Interface mutations in a minibinder designed against a TerB family protein

The starting design was a 79-residue minibinder that lay against its target using its second and third helices and the loop between them. The target was a TerB family tellurite resistance protein from a Myxococcales bacterium. All structures were modelled, and every binding effect is a prediction rather than a measurement.

Starting design: SEKEEIEKVIKELEEVYEEIKKRKDKFSKDLAVIIKLEIIVLKRIKSGKYSEDDFFFSVRERLKRFGKNINYVKKYLKQ

Target: MDAKLATCLLYTKVLTADGMMTENERAFLEQAMKHHGLTAEDRQKVLDLEGWDRAESALKSLDRESKERIVADLLDAASADGRLSPLEVATVKAIARDLGVET

The two are predicted to dock like this:
């Protein structure tokens, strides 16, 4: 699994942690997928959460700094609507722990 | 300048971090971990170690979102 696809799948995991995405959260996801240059096929996989269970594994081989940057971007996703929900924050923290960047 | 904006946000996050880390509830512990990571990332951006290609948002967009996070955490700390 490509790292950019895996990263965008993790954004969706965070954004849907406490229910359906808000309009602001969807706009964040669309901007992120455009920035990473995902193909139309990969964008559809992100929207459908296809392969999100493998996304963390695909990112585990990255160096610590890359993982830290990804987790920081996940927190930006969690704050896309101007709030930090406990479920979204807990999801980001769990991903940080699984990637080994929790300090 | 961009470096001055980053420095201001780092200082505000450090102040919030010092207060949030004193709490023992799960949400505060989760926030403390995430805020610490944001501080580390911003310090690396300020030093010039990260390019914009490593992140999908510009530094300015990132600083706007961190500002919202700081305000949210400050309100939470008043509870």
């Amino acid at each position: 699994m490509d790292a950019k696809l895996a990263t965008c799948l993790l954004y969706t995991k965070v954004l849907t942690a406490d229910g359906m995405m808000t309009e602001n959260e969807r706009a964040f996801l669309e901007q992120a997928m455009k920035h990473h240059g995902l193909t139309a096929e990969d964008r559809q996989k992100v929207l459908d959460l296809e392969g999100w269970d493998r996304a963390e594994s695909a990112l585990k081989s990255l160096d610590r700094e890359s993982k830290e940057r990804i987790v920081a971007d996940l927190l930006d996703a969690a704050s896309a609507d101007g709030r930090l929900s406990p479920l979204e924050v807990a999801t980001v923290k769990a991903i940080a722990r699984d990637l080994g960047v929790e300090t | 300048s961009e470096k001055e904006e980053i420095e201001k946000v780092i200082k505000e996050l450090e102040e919030v971090y010092e207060e949030i880390k004193k709490r023992k509830d799960k949400f505060s512990k989760d926030l403390a971990v995430i805020i610490k990571l944001e501080i580390i990332v911003l310090k690396r951006i300020k030093s010039g170690k990260y390019s914009e290609d490593d992140f999908f948002f510009s530094v300015r967009e990132r600083l706007k979102r961190f500002g919202k996070n700081i305000n949210y955490v400050k309100k939470y700390l008043k509870q």

On binder helix 2, F27 rested on target P86 and V89, D30 formed a salt bridge with target K93, and I34 met target L75, V92 and K93. The binder loop placed F56 and F57 against target F28, Q31, H35 and their neighbours. On helix 3, R62 paired with target D73 and D76, while N69 and Y72 reached the target loop around L84.

Design 1 changed L to V at position 31, where leucine had touched target V89. Predicted affinity was flat, and the starting design remained the current lead. Valine only grazed target L84 and V89, while binder F27 gained contact with L84, suggesting that the larger leucine was dispensable.

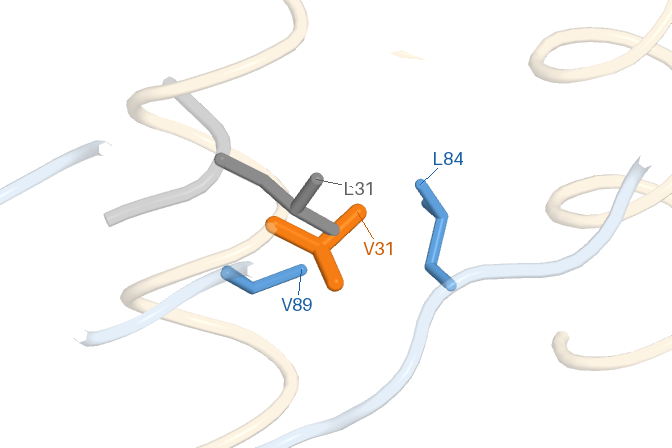
L to V at position 31, with the old side chain gray, the new one orange, and target L84 and V89 blue. Throughout, dashed lines are the polar contacts of just the one model drawn; the text counts only contacts that most of the models share.

Design 2 evaluated E to D at position 38, a helix 2 acid lying near the like-charged target D76. It was predicted to bind more weakly than the current lead. Aspartate kept that unfavorable pairing, and binder V33 lost contact with target K93 and E102. Shortening the side chain apparently disturbed the fit without relieving the repulsion.

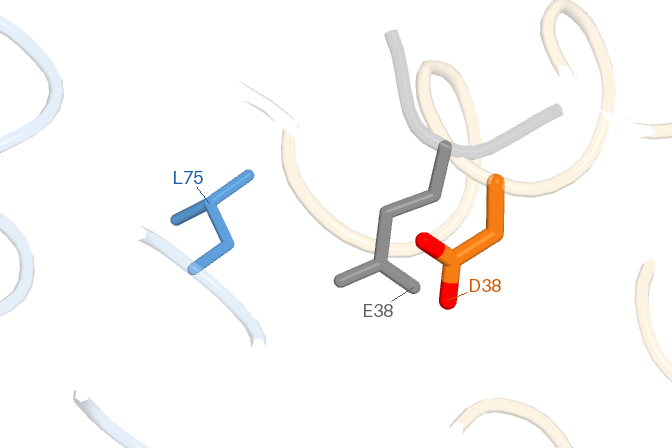
E to D at position 38, beside target L75.

Design 3 changed F to Y at position 27, whose ring lay on target P86 and V89. Following this mutation, the binder was expected to hold the target more tightly, and it became the current lead. Tyrosine preserved the packing and added a hydrogen bond to the backbone of target L84, the likely source of the gain. Binder I40 also came against target T103.

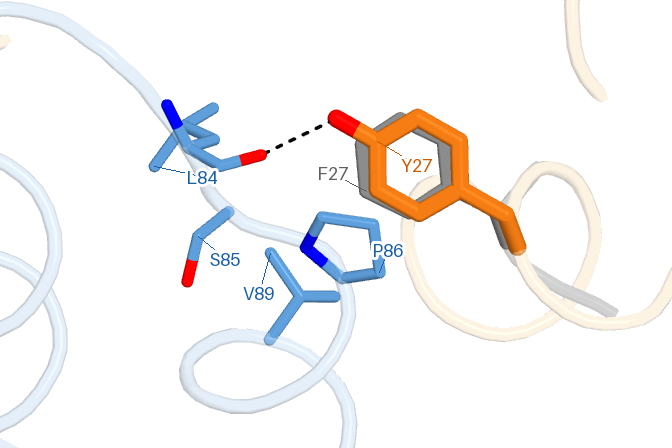
F to Y at position 27, with target L84, S85, P86 and V89.

Design 4 introduced Y to N at position 72, replacing a ring that leaned on target R83 and L84. The computed verdict was impaired binding. Asparagine hydrogen-bonded to the backbone of target G82, but this probably could not repay the loss of broad aromatic packing.

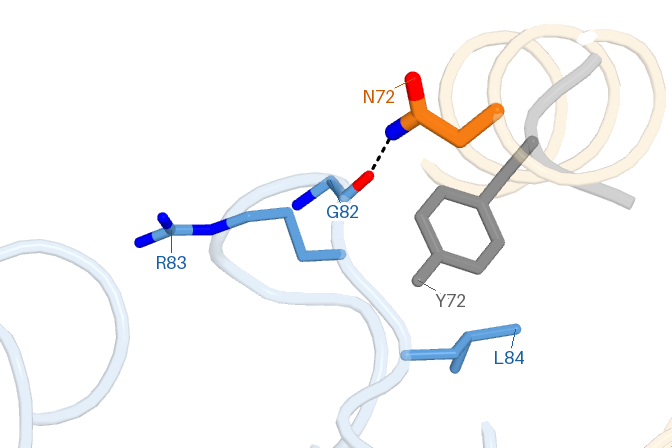
Y to N at position 72, with target G82, R83 and L84.

Design 5 combined D to E at position 30, K to R at position 36 and V to T at position 41. The old helix 2 residues touched target K93, T103 (lightly) and A72, respectively. Predicted affinity fell sharply. All kept their partners, and glutamate also reached target A90, so the contacts did not explain the loss or single out a mutation.

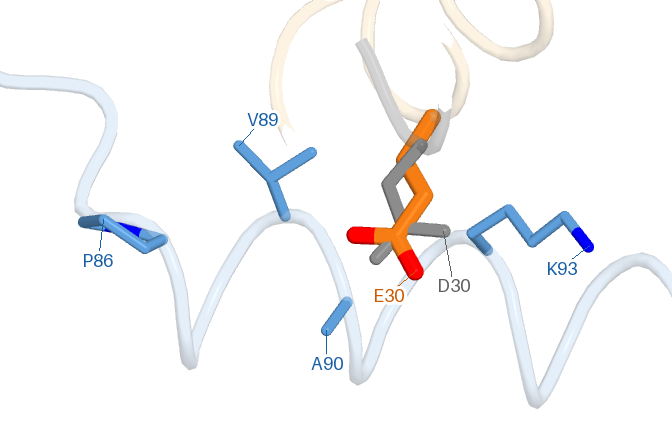
D to E at position 30, with target P86, V89, A90 and K93.

Design 6 evaluated F to Y at position 66, on helix 3, where phenylalanine brushed target D76. Modelled binding was weaker than that of the current lead. Tyrosine made only glancing contact with target A72, L75 and D76, and binder I34 lost target K93. The hydroxyl may have been partly buried without a hydrogen-bond partner.

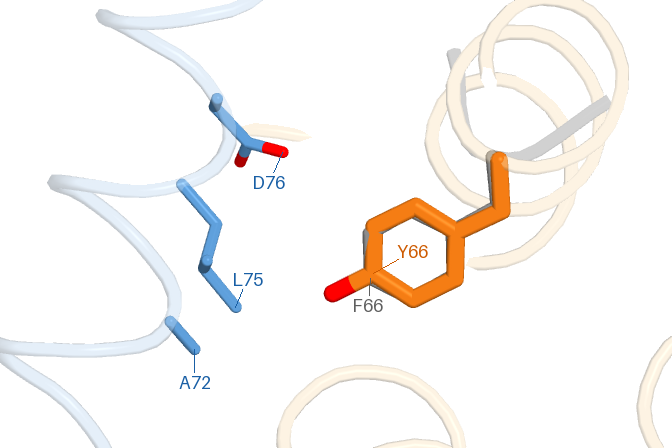
F to Y at position 66, with target A72, L75 and D76.

Design 7 carried L to V at position 31, F to Y at position 66 and N to L at position 69. Leucine had touched target L84 and V89, phenylalanine had grazed D76, and asparagine had met L84. Following these mutations, the binder was predicted to bind far less tightly. Positions 31 and 69 still met target L84, but position 31 lost target V89 and binder I34 lost target K93. The tyrosine, unfavorable alone, probably accounted for part of the decline.

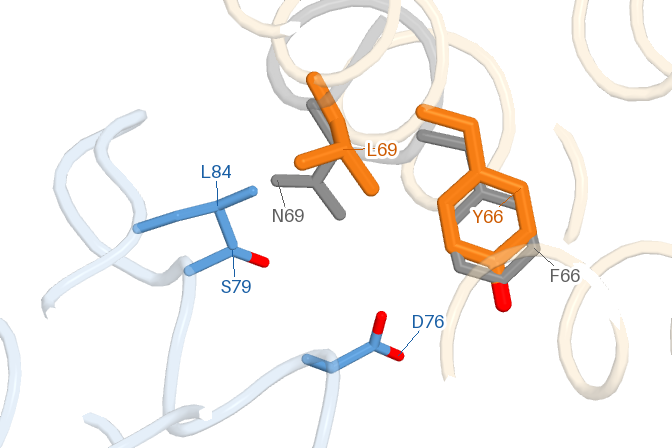
N to L at position 69 and F to Y at position 66, with target D76, S79 and L84.

Design 8 introduced D to R at position 30, E to R at position 38, F to Y at position 55 and R to M at position 65. The original residues contacted target K93, L75, R69 and D76, respectively. The predicted verdict was severe impairment, and no reliable binding arrangement emerged. Adding positive charge near target K93 while removing it near target D76 plausibly contributed.

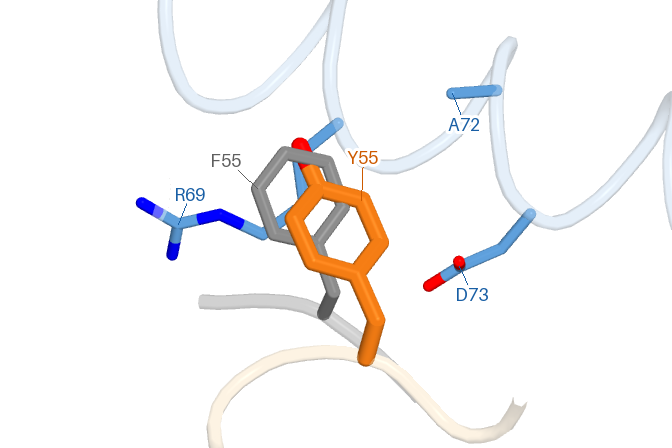
F to Y at position 55, with target R69, A72 and D73.

Design 9 combined V to L at position 33, E to T at position 38 and F to Y at position 66. Valine had contacted target K93 and E102, glutamate had rested on L75, and phenylalanine had brushed D76. Predicted affinity went down. Leucine kept the same partners, while threonine and tyrosine touched the target only lightly. The tyrosine alone might have been enough to cause the loss.

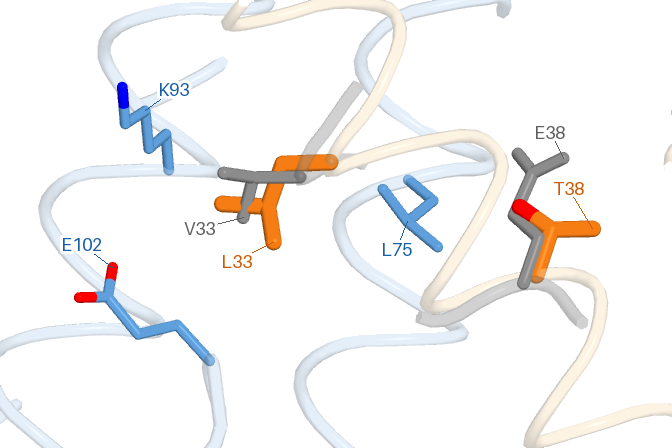
V to L at position 33 and E to T at position 38, with target L75, K93 and E102.

Design 10 evaluated D to N at position 30, which lay against target K93. This binder was predicted to bind more weakly than the current lead. Asparagine retained that contact, and binder I34 gained target V89. Because the two side chains are similar in size, the result pointed to the value of a negative charge beside the lysine.

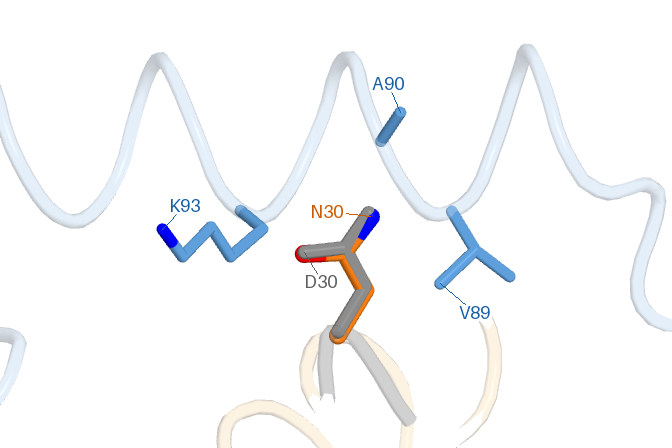
D to N at position 30, with target V89, A90 and K93.

Design 11 carried L to A at position 31, V to T at position 41, F to W at position 66 and Y to W at position 72. Their former target partners were, in order, L84 and V89; A72; D76, marginally; and R83 and L84. Following these mutations, tighter binding was predicted, and all four passed into the current lead. Binder W66 now packed against target L75, S79 and L84, while T41 and W72 kept their predecessors' partners and A31 only skimmed target V89. Better filling by the large indole at position 66 was a plausible cause, although it was not tested alone.

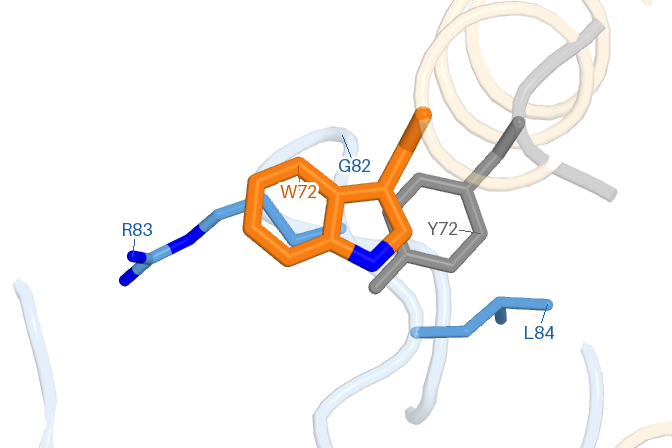
Y to W at position 72, with target G82, R83 and L84.

Design 12 introduced N to W at position 69. Asparagine had nestled against target S79, G82, R83 and L84, hydrogen-bonding to the backbone of all but G82. The computed verdict was essentially unchanged binding, and the mutation was not kept. Tryptophan lay on target R83 and L84 and made a main-chain hydrogen bond with G82, while binder W72 lost target L84. Gains and losses seemed to cancel.

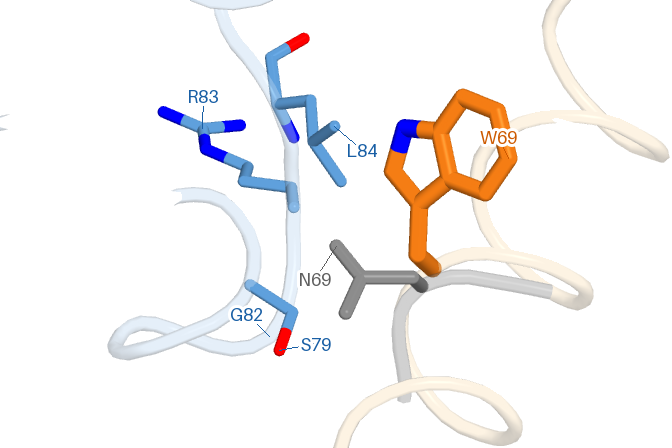
N to W at position 69, with target S79, G82, R83 and L84.

Design 13 combined L to V at position 37, I to V at position 40, D to F at position 54 and R to Q at position 65. The first three had touched target L75, T103 (faintly) and R69, while arginine had met target F28 and formed a salt bridge with D76. Predicted affinity dropped steeply, and the binder could not be placed with confidence. Losing the salt bridge and shortening the leucine were possible causes, neither of them isolated.

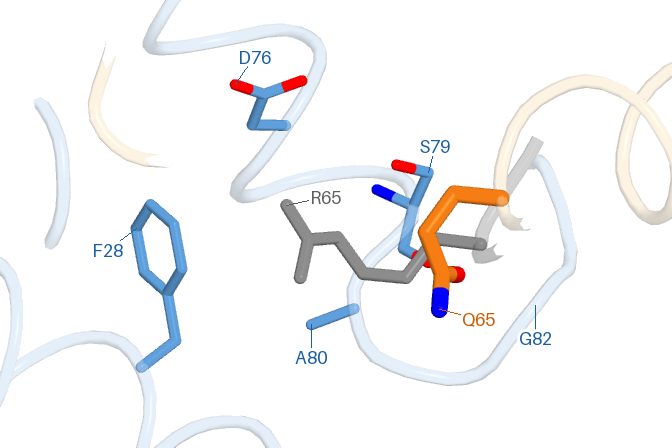
R to Q at position 65, with target F28, D76, S79 and A80.

Design 14 evaluated I to V at position 45, F to K at position 57 and N to V at position 69. Isoleucine had no persistent target contact, phenylalanine lay on target F28 and Q31, and asparagine bonded to the target backbone around L84. This binder was predicted to bind more strongly and became the current lead. K57 kept the packing and added a hydrogen bond to target Q31, and binder F56 spread onto target F28 and Q31. V69 kept the asparagine's packing without its hydrogen bonds. A better-seated binder loop may have helped, but the mutations' effects could not be separated.

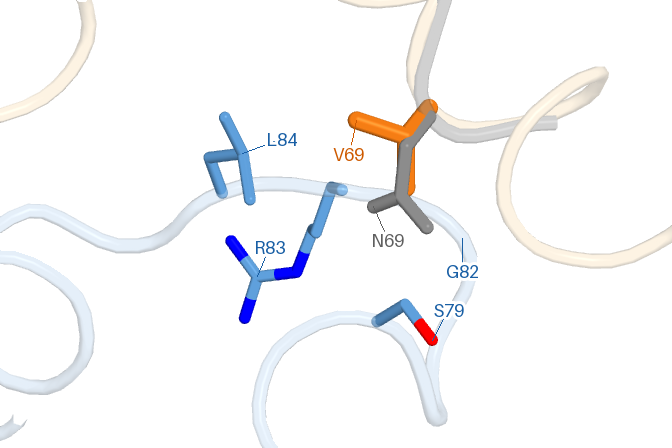
N to V at position 69, with target S79, G82, R83 and L84.

Design 15 carried D to V at position 30, E to Q at position 38, R to K at position 65 and V to A at position 69. Aspartate and arginine had formed salt bridges with target K93 and D76, glutamate had grazed target L75, and valine had fitted against the target's L84 loop. Following these mutations, far looser binding was expected, with no dependable model of the complex. Removal of the charge at position 30 probably contributed, as in design 10.

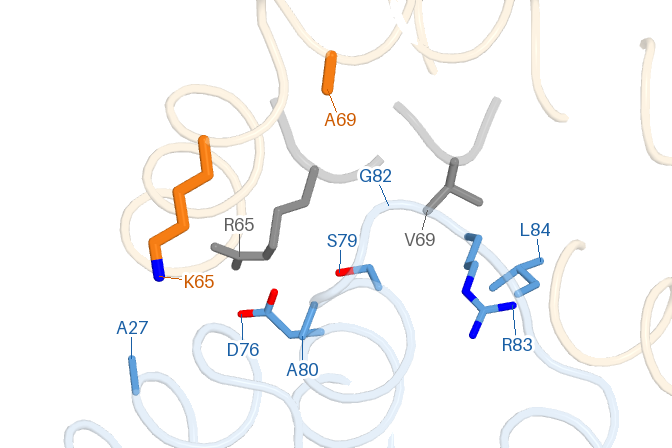
R to K at position 65 and V to A at position 69, overlaid on the earlier design's pose near target D76, S79 and L84.

Design 16 introduced D to F at position 30, where aspartate touched target V89 and paired with target K93. The predicted verdict was a large impairment. Phenylalanine packed against target V89, A90 and K93, but nonpolar contact apparently could not replace the salt bridge.

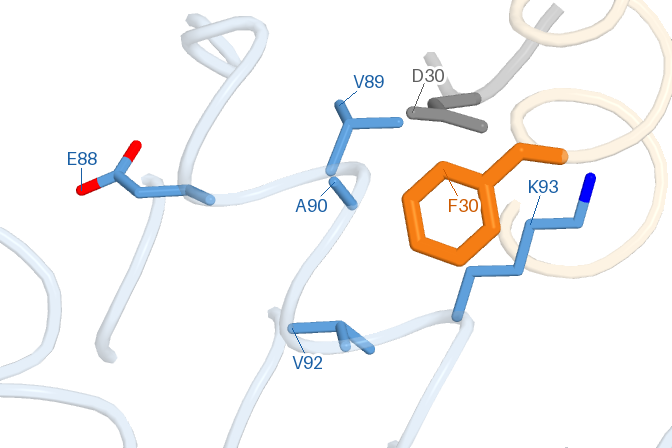
D to F at position 30, with target V89, A90 and K93.

Design 17 combined Y to W at position 27, F to E at position 56, R to W at position 62 and W to M at position 72. Binder Y27 and W72 had held the target's L84 loop, R62 had paired with target D76, and F56 had sat among target Y11, F28, Q31, A32, H35 and D73. Predicted affinity was far lower, and the binding position was uncertain. Several anchors changed at once, and glutamate was probably ill suited to a largely aromatic patch bordered by an acid.

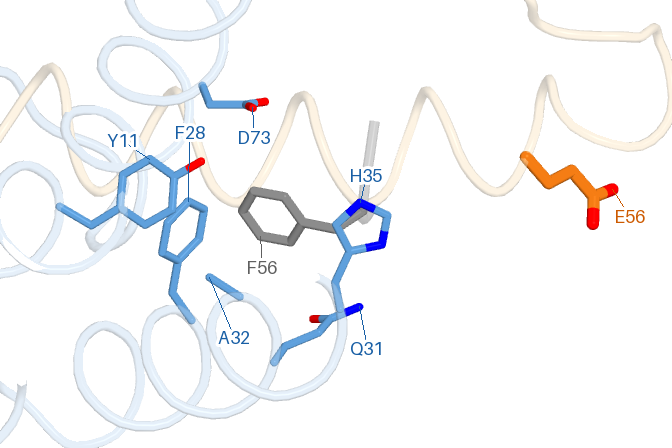
F to E at position 56, overlaid on the earlier design's pose near target Y11, F28, H35 and D73.

Design 18 evaluated K to D at position 36, where lysine made no lasting target contact. It was predicted to bind about as strongly as the current lead and was not retained. Aspartate hydrogen-bonded to target T103, but such a bond at the chain's end probably gained little over contact with water.

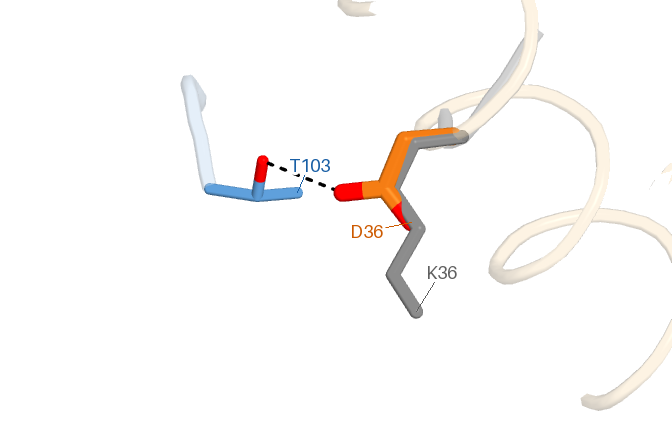
K to D at position 36, beside target T103.

Design 19 changed E to M at position 38, where glutamate skimmed target L75. Following this mutation, binding was expected to be about as tight as before, and the current lead stood. Methionine lightly touched target L75, S79 and L84, while binder R62 lost its hydrogen bond to target A72 and its packing on target D76. Together with design 2, this suggested that length mattered more here than charge.

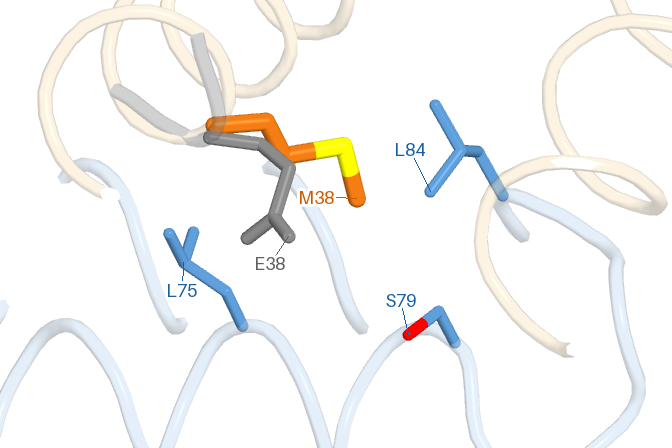
E to M at position 38, with target L75, S79 and L84.

The best overall was design 14, which had a confidently modelled interface and was predicted to bind far better than the start. Its accumulated mutations gave Y27, A31, T41, V45, K57, W66, V69 and W72.

Final design: SEKEEIEKVIKELEEVYEEIKKRKDKYSKDAAVIIKLEIITLKRVKSGKYSEDDFFKSVRERLKRWGKVINWVKKYLKQ

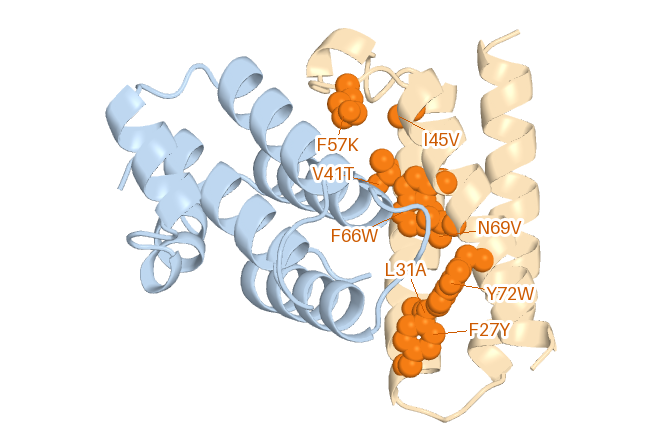
The final complex, with the target pale blue, the binder pale orange, and side chains that differ from the start as orange spheres.

The predictions favored a binder that surrounded the target's L84 loop with aromatic side chains. Tyrosine at binder position 27, bonding to the target backbone, was the only improvement shown in isolation. Tryptophan at positions 66 and 72, valine at 69 and lysine at 57 were favored as parts of combinations. In the best model, binder I34 and L37 also covered target L75, and F56 occupied the patch around target Y11 and F28.

The predictions also favored complementary charge, most clearly aspartate at binder position 30 opposite target K93. Arginines at 62 and 65 paired with target D76, although they were replaced only alongside other residues. Positions 31, 36, 38 and 69 each tolerated some change. The substitutions to avoid were a neutral or bulky residue at 30, aspartate at 38, tyrosine at 66 and a small polar residue in place of the ring at 72.